# A nanobody against an ABM domain protein

The target is an ABM domain-containing protein from Bacillales. Its site combines helices, strands and loops, with both hydrophobic and charged side chains. All structures and binding effects described here are computed, not measured.

Target sequence: MANTEQIIIVARFTLKPNMKEKFMQLLVPLFDRMSQEATFVNAIVHEDIDNPDDVVFYEIWNCSKETWLAEEATKPYRETPNQQAASIMIGRTMNWLVSTGEWGSNLTAGKRH

Starting nanobody: EVQLVESGGGLVKPGGSLRLSCAASGFTSSIDVMAWFRQAPGKEREFVSAIGKSGVTSYVDSVKGRFTISRDNAKNSLYLQMNSLRAEDTAVYYCAALTLSLSLFGGPDYWGQGTLVTVSS

Folding the sequences together gives this model.
Amino acid sequence: MANTEQIIIVARFTLKPNMKEKFMQLLVPLFDRMSQEATFVNAIVHEDIDNPDDVVFYEIWNCSKETWLAEEATKPYRETPNQQAASIMIGRTMNWLVSTGEWGSNLTAGKRH
Amino acid sequence: EVQLVESGGGLVKPGGSLRLSCAASGFTSSIDVMAWFRQAPGKEREFVSAIGKSGVTSYVDSVKGRFTISRDNAKNSLYLQMNSLRAEDTAVYYCAALTLSLSLFGGPDYWGQGTLVTVSS
Repeated sequence: MANTEQIIIVARFTLKPNMKEKFMQLLVPLFDRMSQEATFVNAIVHEDIDNPDDVVFYEIWNCSKETWLAEEATKPYRETPNQQAASIMIGRTMNWLVSTGEWGSNLTAGKRH
Repeated sequence: EVQLVESGGGLVKPGGSLRLSCAASGFTSSIDVMAWFRQAPGKEREFVSAIGKSGVTSYVDSVKGRFTISRDNAKNSLYLQMNSLRAEDTAVYYCAALTLSLSLFGGPDYWGQGTLVTVSS
């Protein structure tokens, strides 16, 4: 029994045309700050091969969805990135997942910090 | 129309108590998390407390043990019981809702207009 609960967040952001570089620049300070949280496990940022204006996050947190929303979503360091992203983003979808099995390999080992 | 309306602010002496209320209306989906934020004069708005639908709570360290958040899911109401008030608790208190319909990286989607709490001798 490790950390009672673990969730995966998959979030897809659809950006206005030609805004991907700007979006990636605002993510760095956000991810640097959130990676210091005790329940943070990792975050992987993806570009969509078939949808060049989409960016996809895969995040793992050692907490429940409700705890994440009450404790992590309310952190003040998210305010500035939210304000900055509002003018460059068209939409977002979000999935809250619980893992039921894992197979395989260390996908991003060579790109970790 | 979506609205959050705070009430219960006022003037109170140090060590006193106040109970804030927030009525939420016009929401078409359940509100995952409701929260209180506050803004003191000349300062940035800061998180105070949050509560989820099932009762999971979060508090900023400076109010732990003194403030108690609660909600009534049937009435779509949020409350903050503030005890042992201090001068540094003086601020405009805002009700906030996290529905994830508009939020980008997390954070509140809707805000109330605020209610003033003044703690002064």

Numbering runs sequentially along each chain, without an antibody scheme. Each variant mutates the working design, the best nanobody so far.

## Valine 33 to phenylalanine, glycine 107 to asparagine

Val33 in CDR1 rests against target Leu69 and Ala70, while Gly107 in CDR3 shares a backbone hydrogen bond with target Ala73. For predicted binding, the pair is strongly detrimental. No reliable pose emerges, and neither mutation can be singled out.

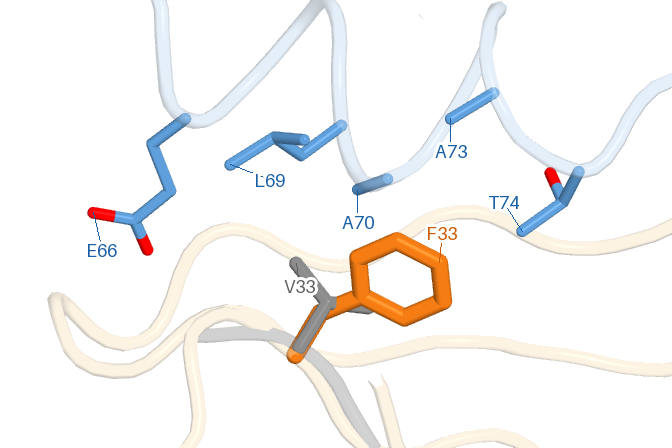
Valine 33 (gray) to phenylalanine (orange), overlaid on the earlier pose beside target Leu69 and Ala70 (blue). Throughout, dashed lines are the polar contacts of just the one model drawn; the discussion ignores those that don't recur across predictions.

## Phenylalanine 105 to threonine

Phe105 in CDR3 sits among target Phe13, Phe23, Leu26, Leu27, Leu30, Phe57, Pro81, Asn82 and Ala85. With threonine, modelled association is heavily disfavored. The pose is uncertain, but a small polar side chain probably cannot fill this hydrophobic pocket.

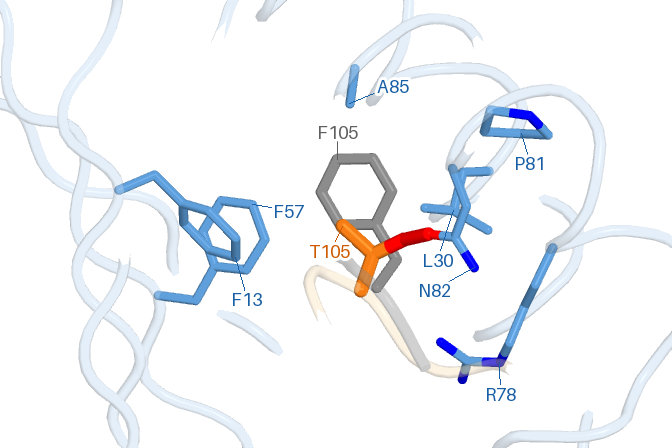
Phenylalanine 105 to threonine, with target Phe13, Leu30 and Phe57.

## Glycine 107 to arginine

Gly107 meets target Ala73 backbone to backbone. With arginine, the predicted interface is far less stable. No dependable pose shows why, although this side chain may fit poorly where the chains approach so closely.

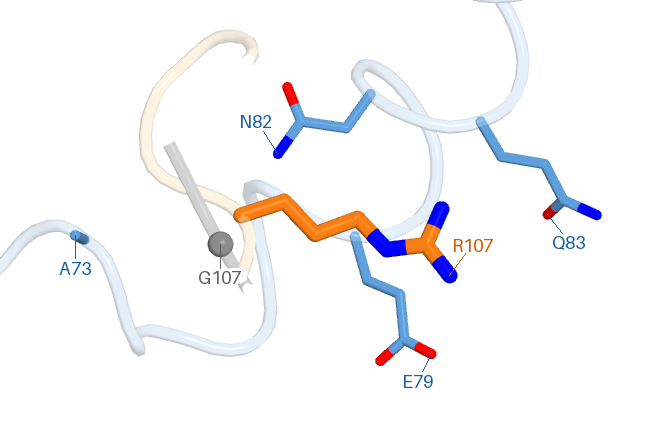
Glycine 107 to arginine, with target Ala73, Glu79 and Asn82.

## Alanine 50 to valine

Ala50 in CDR2 lies against target Ala70. Per the model, binding moves downward with valine. The variant cannot be placed confidently; the branched side chain may crowd a close contact.

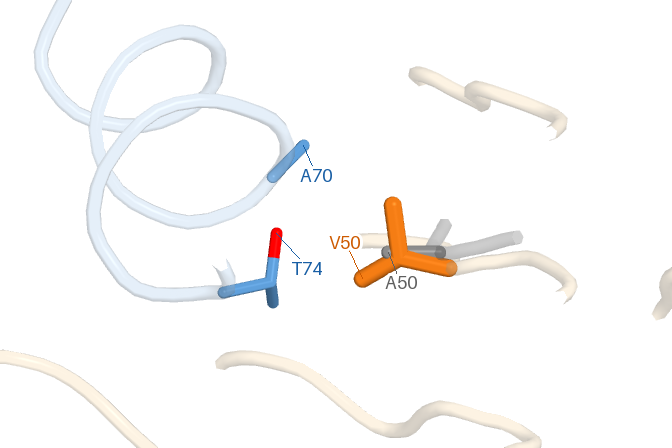
Alanine 50 to valine, with target Ala70 and Thr74.

## Glycine 55 to arginine, serine 103 to arginine

Gly55 in CDR2 and Ser103 in CDR3 make backbone hydrogen bonds to target Glu66 and Arg92, respectively. The two arginines are predicted to be detrimental. Arg103 keeps its bond and touches target Asn82, but binder positions 55 and 56 lose their backbone bonds to Glu66. Loosening CDR2 may outweigh the added contact.

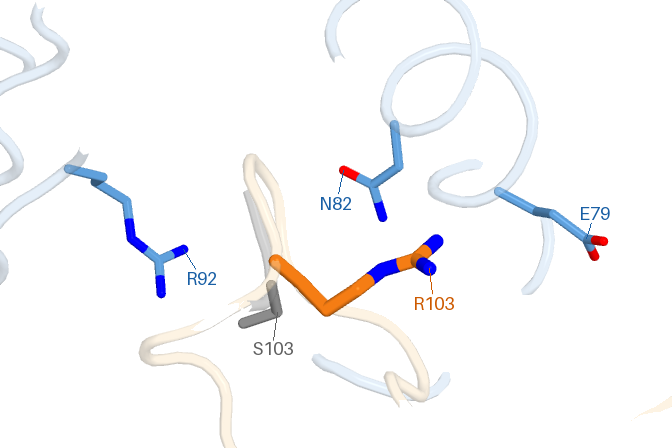
Serine 103 to arginine, with target Glu79, Asn82 and Arg92.

## Leucine 98 to tyrosine

Leu98 in CDR3 contacts target Ala73 and Thr74. With tyrosine, computed association is disfavored relative to the working design. The pose is unresolved, so crowding by the longer, rigid ring is only a possibility.

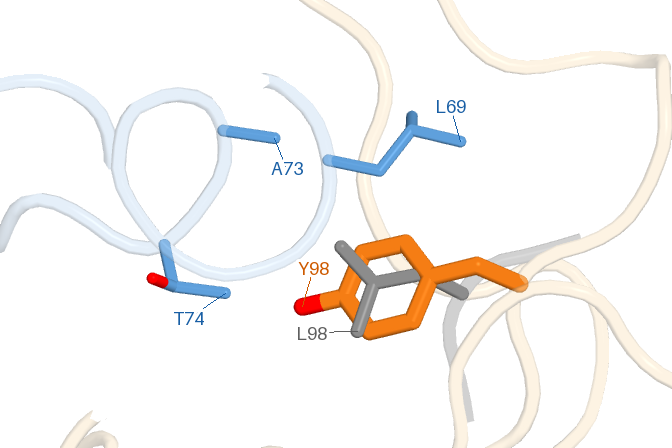
Leucine 98 to tyrosine, with target Leu69, Ala73 and Thr74.

## Glycine 107 to valine

The working design is still the starting nanobody, with Gly107 bonded to target Ala73. With valine, the modelled interface is much less stable. No trustworthy pose results; branching next to the backbone may strain the loop.

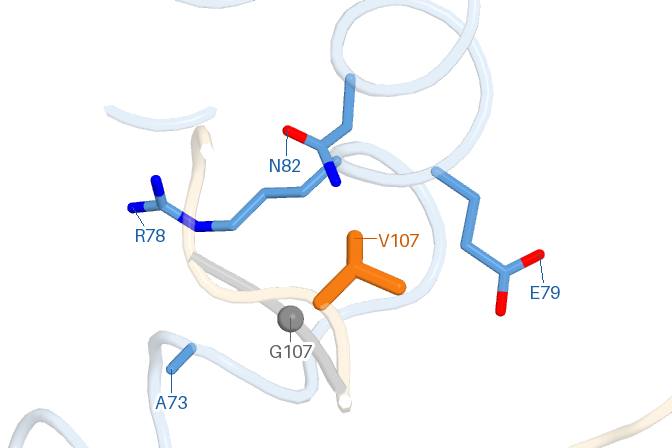
Glycine 107 to valine, with target Ala73, Arg78 and Glu79.

## Leucine 104 to proline

Leu104 in CDR3 touches target Ala85 and Met89, and its backbone bonds to target Arg92. Predicted binding moves upward with proline, which enters the working design. Pro104 retains these contacts and adds target Asn82. Its ring may also steady the loop beside binder Phe105.

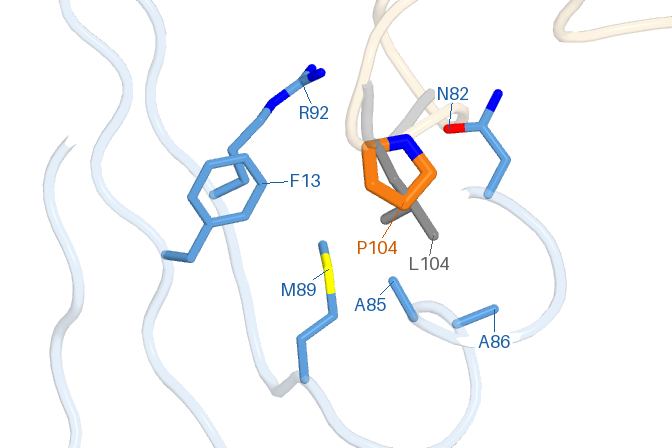
Leucine 104 to proline, with target Asn82, Ala85, Met89 and Arg92.

## Glycine 52 to valine, glycine 107 to tyrosine

Gly52 in CDR2 only grazes target Glu66, and Gly107 has its backbone bond to target Ala73. For computed binding, the pair is strongly beneficial, and both mutations are carried forward.

Val52 rests on target Leu69 and Ala70. Tyr107 gives up the backbone bond but spreads across target Thr74, Lys75, Arg78, Glu79 and Asn82. Binder Ser58 gains a hydrogen bond to the Ala70 backbone, while CDR1 loses some packing. Greater surface burial is a likely cause, though each mutation's share is unknown. Position 107 can evidently accommodate a large side chain in this setting.

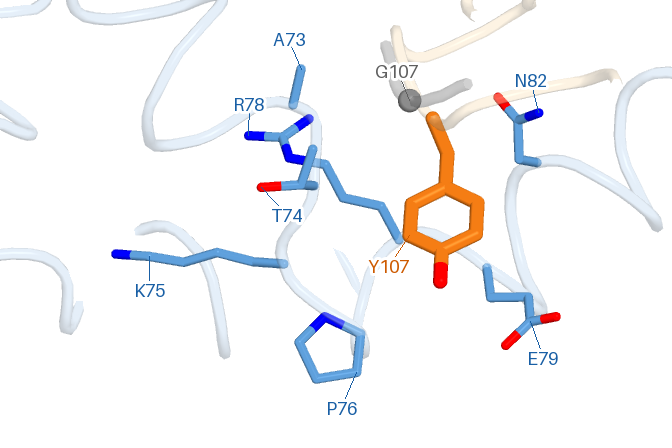
Glycine 107 to tyrosine, with target Thr74, Lys75, Arg78, Glu79 and Asn82.

## Aspartate 109 to asparagine

Asp109 in CDR3 has no persistent target contact. With asparagine, predicted association is on par with the working design, which keeps aspartate. Asn109 is similarly unengaged, and contact gains and losses elsewhere appear to balance.

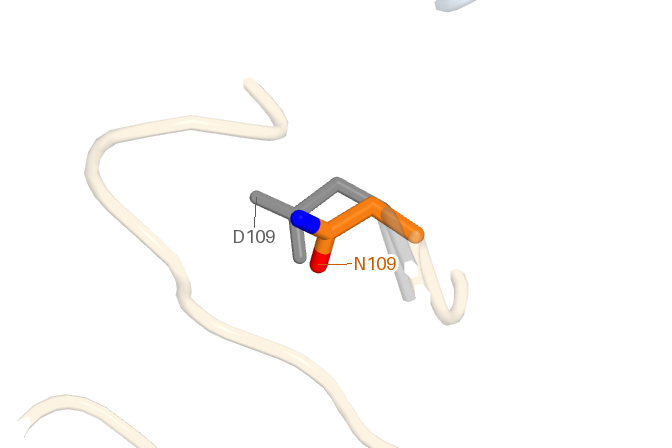
Aspartate 109 to asparagine, with no target residue near enough to draw.

## Valine 52 to aspartate, phenylalanine 105 to asparagine

Val52 covers target Leu69 and Ala70, and Phe105 fills the hydrophobic pocket. After both mutations, the computed interface is far less stable. No reliable pose remains. Each puts a polar group where nonpolar packing was, so either could be costly.

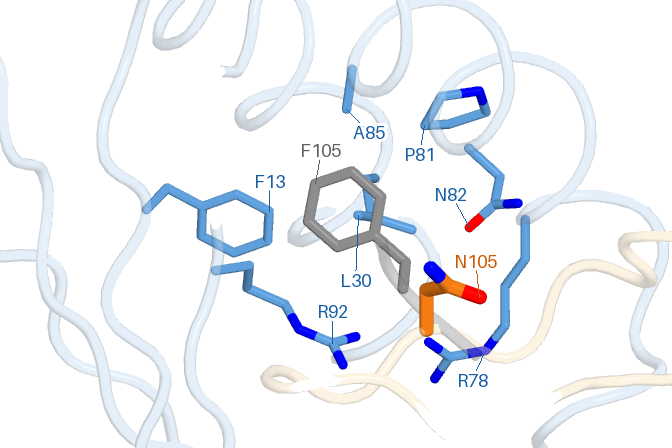
Phenylalanine 105 to asparagine, overlaid on the earlier pose near target Phe13, Leu30 and Pro81.

## Alanine 35 to asparagine, leucine 102 to tryptophan

Ala35 in CDR1 just brushes target Thr74, while Leu102 in CDR3 makes no lasting contact. Per the model, binding moves downward. Neither replacement engages the target further, and binder Ala50 gains packing against target Ala70, so the contacts do not explain the decline.

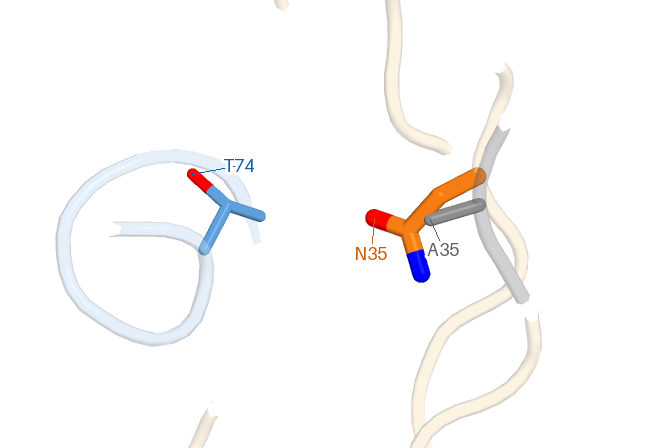
Alanine 35 to asparagine, with target Thr74.

## Valine 52 to glycine, tyrosine 107 to tryptophan

Val52 contacts target Leu69 and Ala70, and Tyr107 lies along the target surface from Thr74 to Asn82. This pair is detrimental to predicted binding. Gly52 loses the valine's packing. Trp107 restores the backbone bond to target Ala73 and covers a similar patch, adding Pro76 but missing Asn82. The cost could come from the missing valine, the different ring or both.

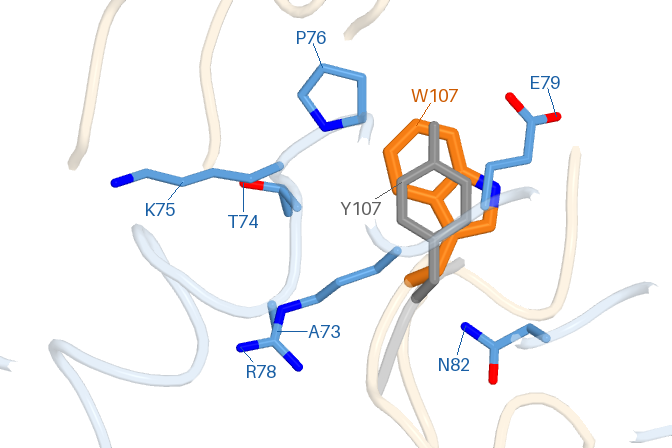
Tyrosine 107 to tryptophan, with target Ala73, Thr74, Pro76 and Glu79.

## Alanine 50 to isoleucine, serine 101 to tryptophan

Ala50 now lightly touches target Ala70 and Thr74, and Ser101 in CDR3 scarcely reaches target Arg92. With both mutations, modelled association is strongly disfavored. Ile50 presses against those two neighbors, while Trp101 stays marginal. Binder Tyr107 gains a hydrogen bond to target Glu79, but binder Ser58 loses its bond to Ala70. Bulk at position 50 may displace CDR2, consistent with the earlier valine there, although tryptophan could contribute.

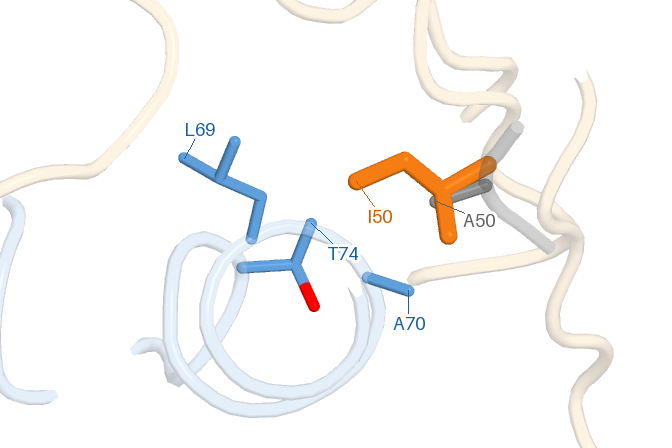
Alanine 50 to isoleucine, with target Leu69, Ala70 and Thr74.

## Glycine 106 to isoleucine

Gly106 in CDR3 makes only glancing contact with target Trp68, Ala73 and Asn82. With isoleucine, the modelled interface is plausibly more stable, and the mutation joins the working design. Ile106 nestles against target Trp68, Ala73, Met94 and Trp96, with backbone hydrogen bonds to target Arg78 and Asn82. It probably fills hydrophobic space that glycine leaves empty.

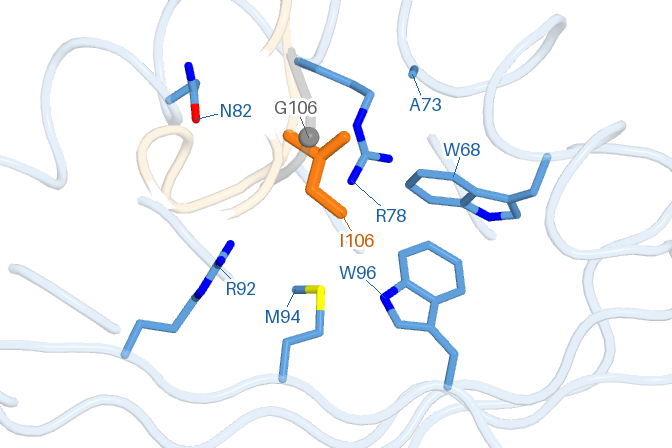
Glycine 106 to isoleucine, with target Trp68, Ala73, Met94 and Trp96.

## Phenylalanine 105 to serine

Phe105 still occupies the pocket around target Phe13, Leu30 and Phe57. With serine, predicted binding moves sharply downward. Ser105 makes only a backbone hydrogen bond to target Arg92, and binder Phe37, Ser103 and Pro104 also lose contacts. The neighboring side chains apparently cannot compensate for an empty pocket.

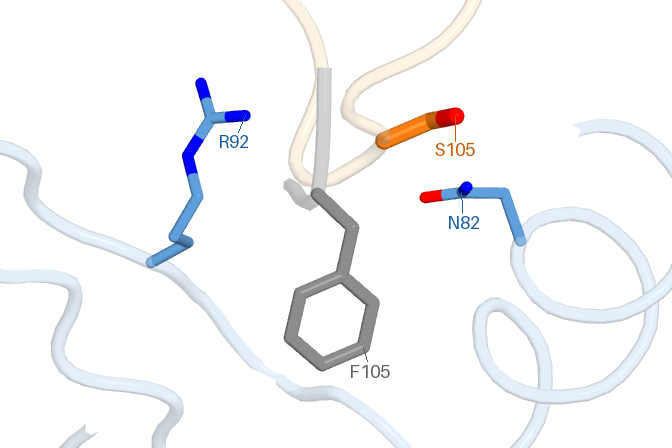
Phenylalanine 105 to serine, with the old binder overlaid on the new pose near target Asn82 and Arg92.

## The final design

The best design carries glycine 52 to valine, leucine 104 to proline, glycine 106 to isoleucine and glycine 107 to tyrosine. Its predicted binding is far better than that of the starting nanobody, and its interface is modelled with confidence.

Final nanobody: EVQLVESGGGLVKPGGSLRLSCAASGFTSSIDVMAWFRQAPGKEREFVSAIVKSGVTSYVDSVKGRFTISRDNAKNSLYLQMNSLRAEDTAVYYCAALTLSLSPFIYPDYWGQGTLVTVSS

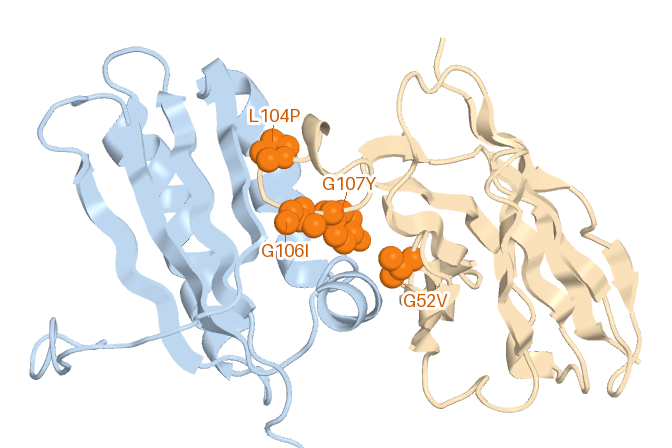
The final complex, with the target pale blue, the binder pale orange and side chains that differ from the start as orange spheres.

## What this target wants from a binder

The predictions favor a CDR3 anchored by Phe105 in the target's aromatic and aliphatic pocket. Around it, they favor proline at 104, a branched hydrophobic side chain at 106 facing target Trp68, Met94 and Trp96, and tyrosine at 107 along target Thr74, Arg78 and Glu79. Backbone hydrogen bonds to target Arg78, Asn82 and Arg92 support this loop.

In CDR2, the favored arrangement keeps position 50 small, sets Val52 against target Leu69 and Ala70, and preserves hydrogen bonds from Ser54 and Ser58 to target Glu66 and Ala70. The predicted benefit of Val52 and Tyr107 is established only as a pair.

The predictions argue against small polar residues at binder position 105, arginine or valine at 107, tyrosine at 98 and branched side chains at 50. Variants with tryptophan at the peripheral positions 101 or 102 also fare worse, though neither mutation is tested alone. Added bulk appears useful where the target leaves room and offers a matching surface.